# Reading a minibinder interface, one side chain at a time

A tryptophan on one of the target's helices offers its broad aromatic ring to a binding partner, in a site that also holds two neighbouring tyrosines and several lysines. The target is the MmcQ/YjbR family DNA-binding protein from *Clostridioides mangenotii*, and its designed partner is a 78-residue minibinder. Nothing here rests on measurement; every structure and outcome is predicted.

Target sequence: MIEKYNWITEKANSLKGSNITFKEEWDAHVFKIADKMYAFIGHDNEGRDILNIKGLPEANEELRTFYKSIIPGYYSNKVHWNSILLANDDAPENNVVLDLLQESYELVFSKLTKKVRAEIEVK

Starting binder sequence: SPIVDALAAKAIRLAQIAGANYGDPDKREEAYVQFMIVFEKHVSRASPAETKGVVDEVSPHLDPIERRRVRDAVAQHQ

In the starting model, the binder's helix 2 lies against that tryptophan, Trp26, while helix 4 reaches the target's Asn45, Tyr74 and Lys78. Each variant makes one replacement in the running best, initially the starting design, and is compared with it.

## 1. E29M

The model says E29M, in the binder's helix 2, greatly weakens the interface. Glu29 forms a salt bridge with target Lys54, hydrogen-bonds to target Trp81, and rests against both that ring and target Met37. Methionine has similar reach but no carboxylate, and the variant cannot be placed confidently on the target. Packing alone probably cannot stand in for the polar contacts.

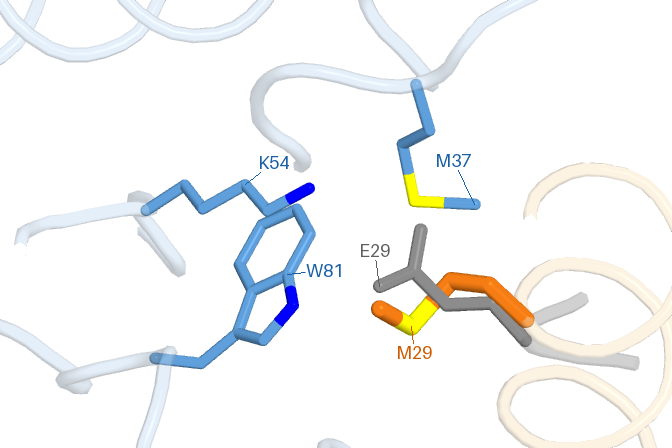
E29M beside target Met37, Lys54 and Trp81, with the old side chain in gray, the new one in orange and target residues in blue. These views use one predicted model apiece and draw its polar contacts as dashes; the text goes by what most predictions agree on, which may be fewer bonds.

## 2. E40K

E40K seems to diminish predicted affinity sharply. Farther along helix 2, the binder's Glu40 hydrogen-bonds to target Asn45 and Tyr74 and lies against target Tyr74 and Tyr75. With lysine, no reliable complex emerges. A plausible reason is that its ammonium group cannot accept hydrogen bonds as a carboxylate does.

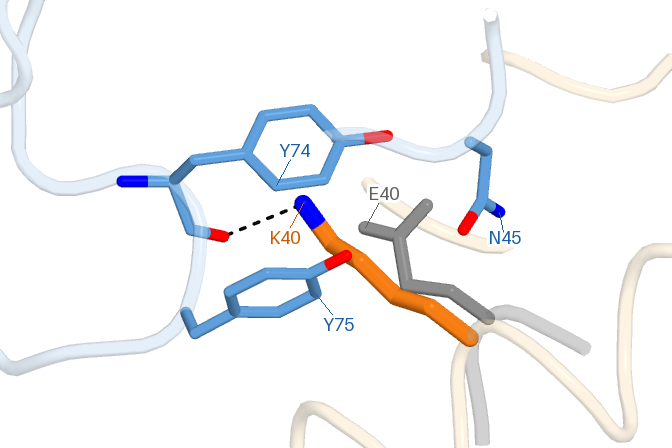
E40K with target Asn45, Tyr74 and Tyr75.

## 3. K10I

Against the running best, K10I likely ties on predicted binding. Lys10, in the binder's helix 1, only grazes target Glu25, and isoleucine makes no lasting contact. Elsewhere, binder Lys27 gains a salt bridge to target Asp35, while the binder loses the hydrogen bonds from Glu40 to target Tyr74 and from His77 to target Asn45, plus the bridge from Asp72 to target Lys78. The exchange brings no net benefit, so Lys10 stays.

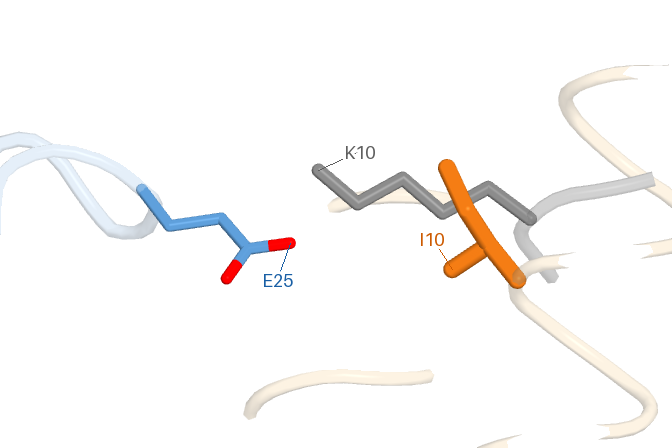
K10I with target Glu25.

## 4. A49E

As modelled, A49E is a non-event for binding. Position 49 sits in the binder's helix 3, where neither alanine nor glutamate steadily touches the target, so the added charge has no direct partner. The bridge from binder Asp72 to target Lys78 again drops out without evident cost. The replacement is not kept.

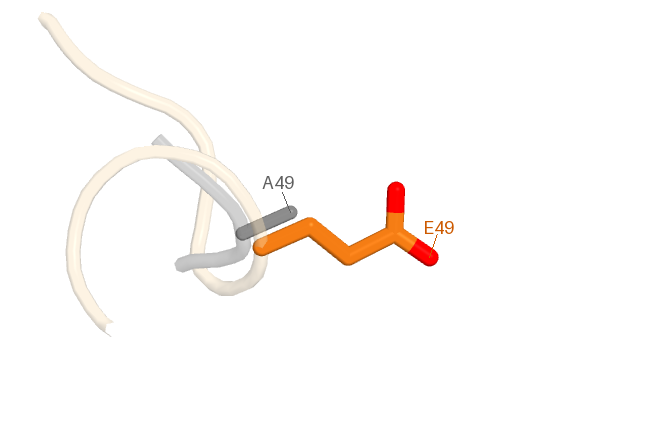
A49E, with no target residue near enough to be drawn.

## 5. D26A

In the prediction, D26A leaves the binder about as sticky as before. Its Asp26, in helix 2, lies against target Lys36 and forms a salt bridge with it, whereas alanine merely brushes that lysine. Binder Asp72 also loses its bridge to target Lys78. Asp26 stays, but notice that a salt bridge in a structure need not contribute much, perhaps because water solvates the separated charges nearly as well.

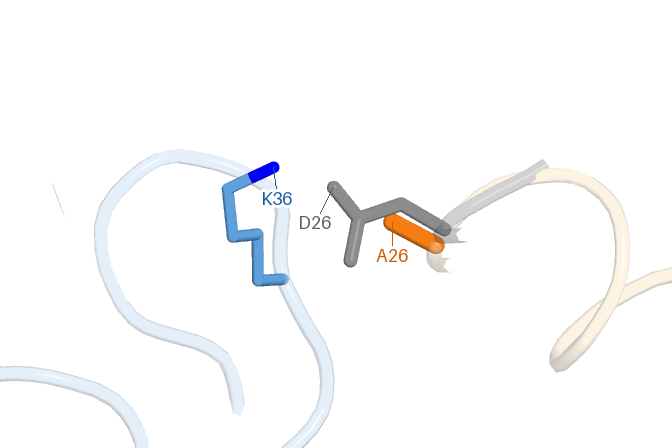
D26A with target Lys36.

## 6. E30K

According to the model, E30K severely weakens the interface. Glu30, in the binder's helix 2, rests against target Trp26 and Met37 and pairs with target Lys32. The lysine variant has no dependable bound arrangement. Reversing the charge presumably turns attraction into repulsion, although this variant alone cannot separate charge from shape.

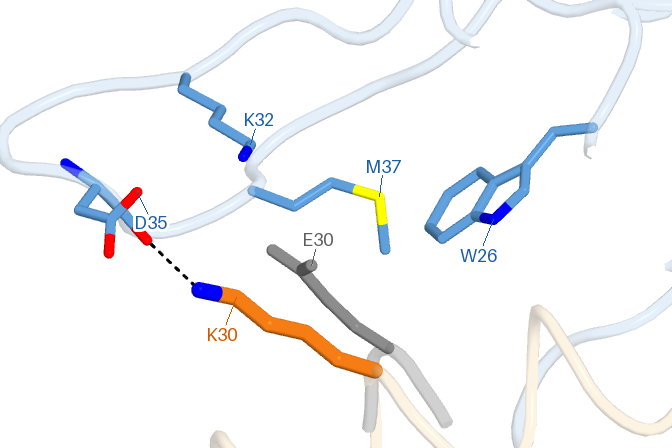
E30K with target Trp26, Lys32, Asp35 and Met37.

## 7. D72R

D72R appears to lower computed affinity. Asp72, in the binder's helix 4, bridges to target Lys78, and with arginine the binder's placement becomes uncertain. Losing the bridge is an unlikely explanation by itself, since earlier variants lose it and still tie. More probably, the harm comes from putting a bulky positive group near a target lysine.

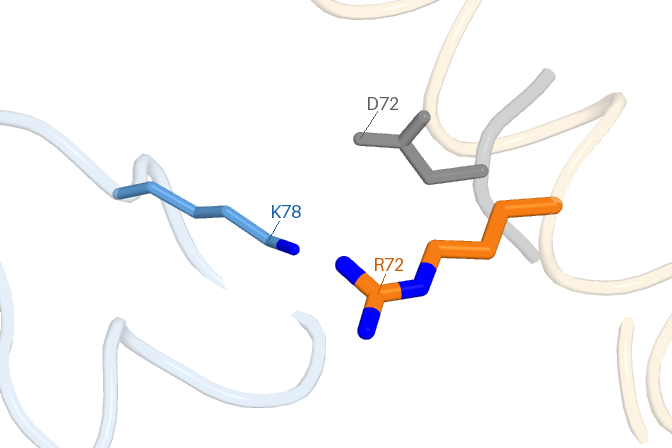
D72R with target Lys78.

## 8. I37L

Against the running best, I37L is expected to lose heavily on binding. Ile37, in the binder's helix 2, nestles against the target's Trp26 and Tyr75. Leucine has the same atoms but branches one carbon farther from the backbone, and it yields no trustworthy complex. We can infer that these rings call for a particular shape as well as hydrophobicity.

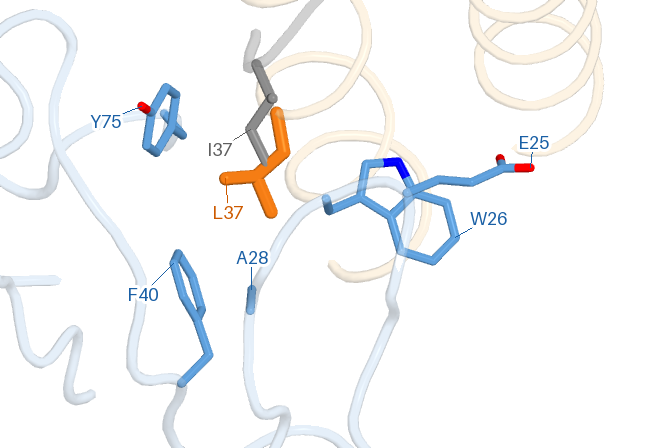
I37L with target Glu25, Trp26, Ala28, Phe40 and Tyr75.

## 9. E30D

E30D reads as a large loss for predicted binding. Aspartate keeps the charge of binder Glu30 but is one methylene shorter, and the model finds no convincing fit. It may both fall short of target Lys32 and offer less surface to target Trp26 and Met37. Together with E30K, this suggests that the position needs length and negative charge at once.

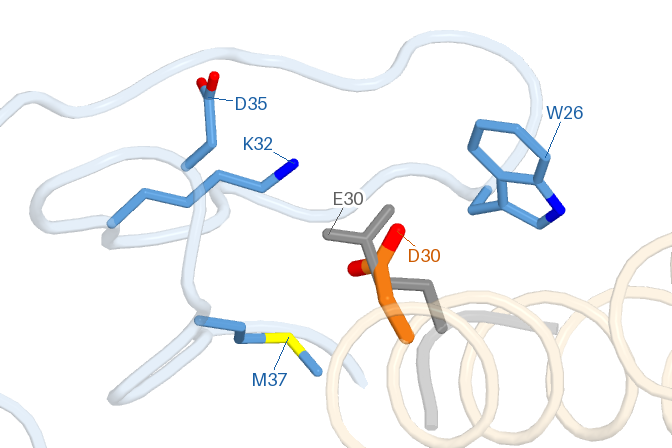
E30D with target Trp26, Lys32, Asp35 and Met37.

## 10. E29W

E29W is predicted to make the binder far less sticky toward the target. Tryptophan offers ample packing surface, but it cannot reproduce the salt bridge from binder Glu29 to target Lys54 or the carboxylate's hydrogen bond with target Trp81. No well-defined complex results. As with methionine, the missing acid is a likely cause, and bulk may add to the problem.

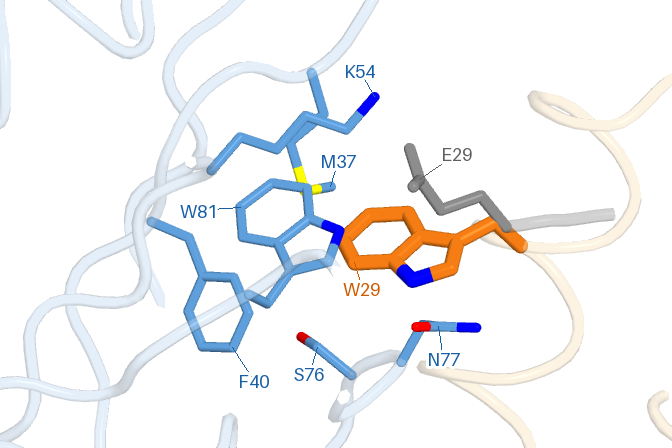
E29W with target Met37, Phe40, Lys54, Ser76, Asn77 and Trp81.

## 11. H77S

The model says H77S leaves the interface about as strong as it was. His77, near the end of the binder's helix 4, touches and hydrogen-bonds to target Asn45. The shorter serine holds no steady contact, and the bridge from binder Asp72 to target Lys78 also goes. These contacts appear dispensable, and the starting design remains the running best.

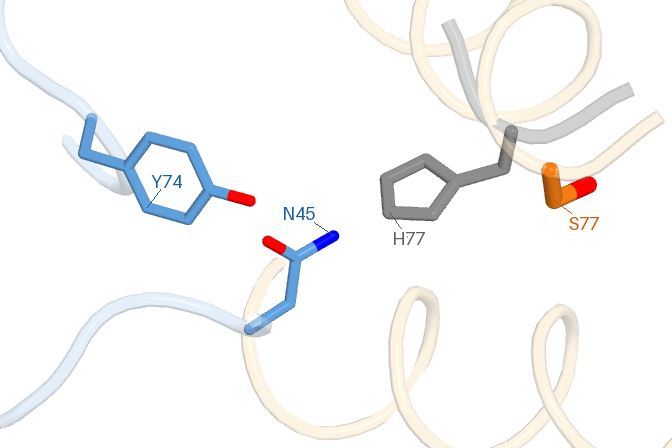
H77S with target Asn45 and Tyr74.

## 12. R69Q

R69Q seems to enhance predicted affinity. Arg69, in the binder's helix 4, hydrogen-bonds to the backbone of target Tyr74, but it also lies against target Lys78, bringing two positive charges together. Neutral glutamine keeps that packing and bonds instead to the target backbone at Ser76 and Lys78. Binder Ile65 gains contact with target Val79, while binder Asp72 loses its salt bridge.

Relief of repulsion probably helps, as may an amide that can both donate and accept hydrogen bonds along a loop. R69Q is carried forward.

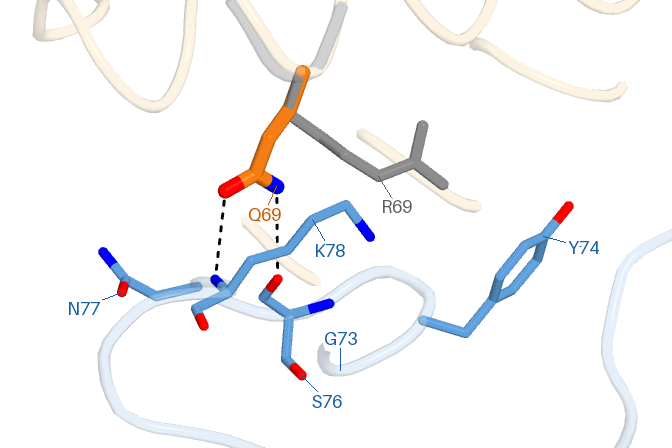
R69Q with target Gly73, Tyr74, Ser76, Asn77 and Lys78.

## 13. M36D

Compared with the running best, M36D likely loses on modelled binding by a wide margin. Met36, in the binder's helix 2, lays its flexible, nonpolar side chain against target Tyr75. With aspartate, the bound position is unresolved. A short, charged group probably covers the ring poorly and is costly to withdraw from water.

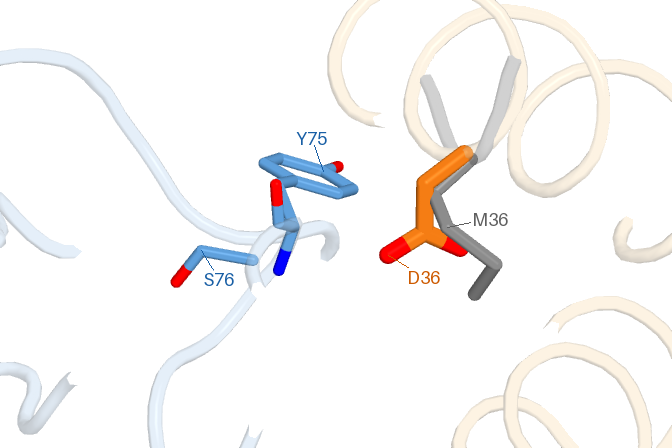
M36D with target Tyr75 and Ser76.

## 14. A73M

On the computed evidence, A73M is a gain for binding. Ala73, in the binder's helix 4, has no steady target contact, whereas methionine reaches far enough to touch target Tyr74 and Tyr75 lightly. Binder Glu40 also gains packing against target Asn45 and Tyr74 and a hydrogen bond to target Tyr75.

Because methionine's own contact is so light, part of the benefit may come from settling its neighbours around the tyrosines. A73M joins R69Q in the running best.

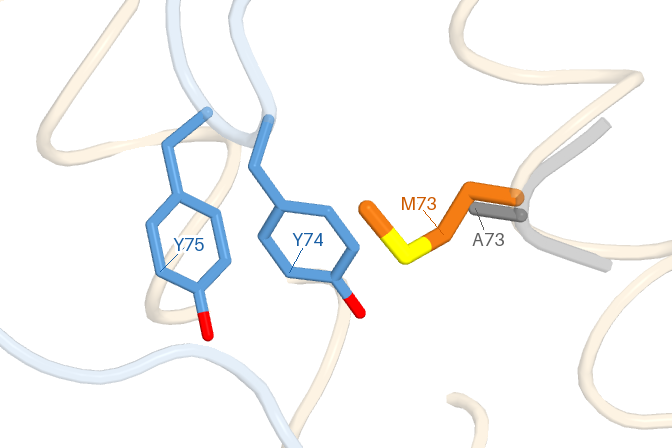
A73M with target Tyr74 and Tyr75.

## 15. E29W

On this updated background, E29W is predicted to make the binder less sticky toward the target. This time the model does place the tryptophan, against target Asn77, His80 and Trp81. Gone are binder Glu29's salt bridge to target Lys54, hydrogen bond to target Trp81 and contact with target Met37. The new packing apparently fails to repay those losses, so Glu29 stays.

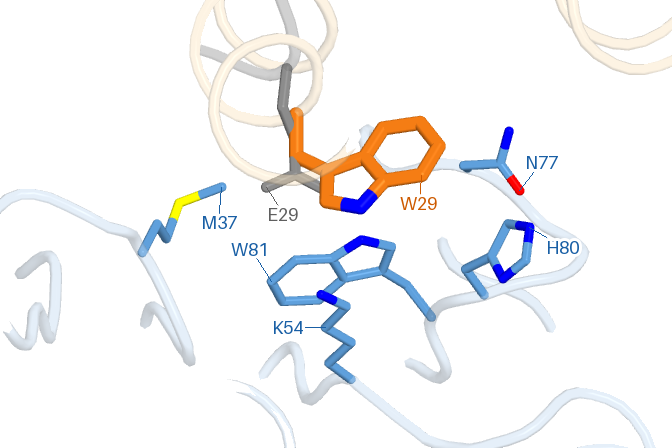
E29W with target Met37, Lys54, Asn77, His80 and Trp81.

## 16. R68D

The model says R68D strengthens the interface. Arg68, in the binder's helix 4, makes no lasting target contact, but aspartate forms a salt bridge with target Lys78. Binder Asp72 regains its bridge to the same lysine, binder Ile65 now leans on it, and binder Gln69 adds a hydrogen bond to the backbone of target Gly73.

The likely lesson matches D72R and R69Q: this lysine is better served by acidic or neutral neighbours than by positive ones. R68D is carried forward.

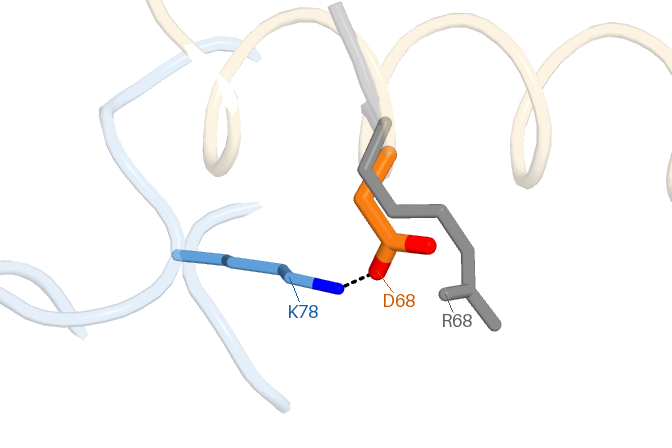
R68D with target Lys78.

## What this target wants from a binder

The best design overall combines R68D, Q at position 69 from R69Q, and A73M, all in helix 4. Its complex is confidently modelled, and its predicted binding is far better than that of the start.

Final binder sequence: SPIVDALAAKAIRLAQIAGANYGDPDKREEAYVQFMIVFEKHVSRASPAETKGVVDEVSPHLDPIERDQVRDMVAQHQ

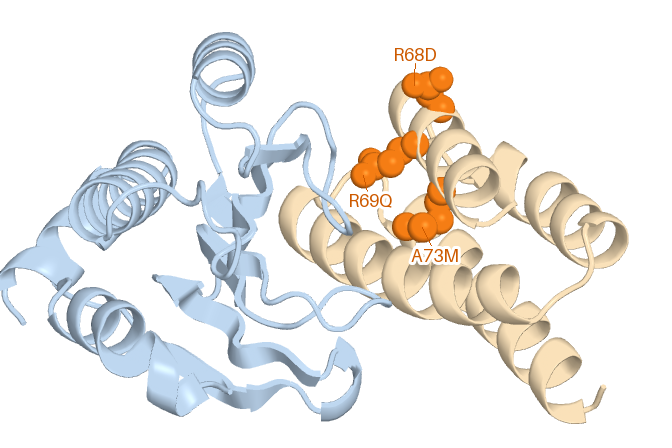
The whole final complex, with the target in pale blue, the binder in pale orange and the side chains that differ from the start as orange spheres.

On the binder's helix 2, the predictions favor a nonpolar centre flanked by glutamates. Ile37 meets target Trp26 and Tyr75, Met36 covers target Tyr75, and the untested Val33 touches both rings. Around them, binder Glu29 pairs with target Lys54 and Trp81, Glu30 with target Lys32, and Glu40 with the target's two tyrosines.

On helix 4, they favor acids at 68 and 72 around target Lys78, a neutral amide at 69 for the target's loop backbone, and methionine at 73 against the tyrosines. In the final model, binder Ile65 adds packing and binder Gln76 hydrogen-bonds to target Tyr74, though neither is varied. Binder positions 10, 26, 49 and 77 each tolerate the one replacement tried.

The predictions disfavor positive charge at binder positions 30 and 40 or near target Lys78, nonpolar substitutes for Glu29, and aspartate at 36. They also counsel care with conservative replacements: E30D and I37L preserve chemical class yet carry large predicted losses, so reach and branching deserve as much attention as charge.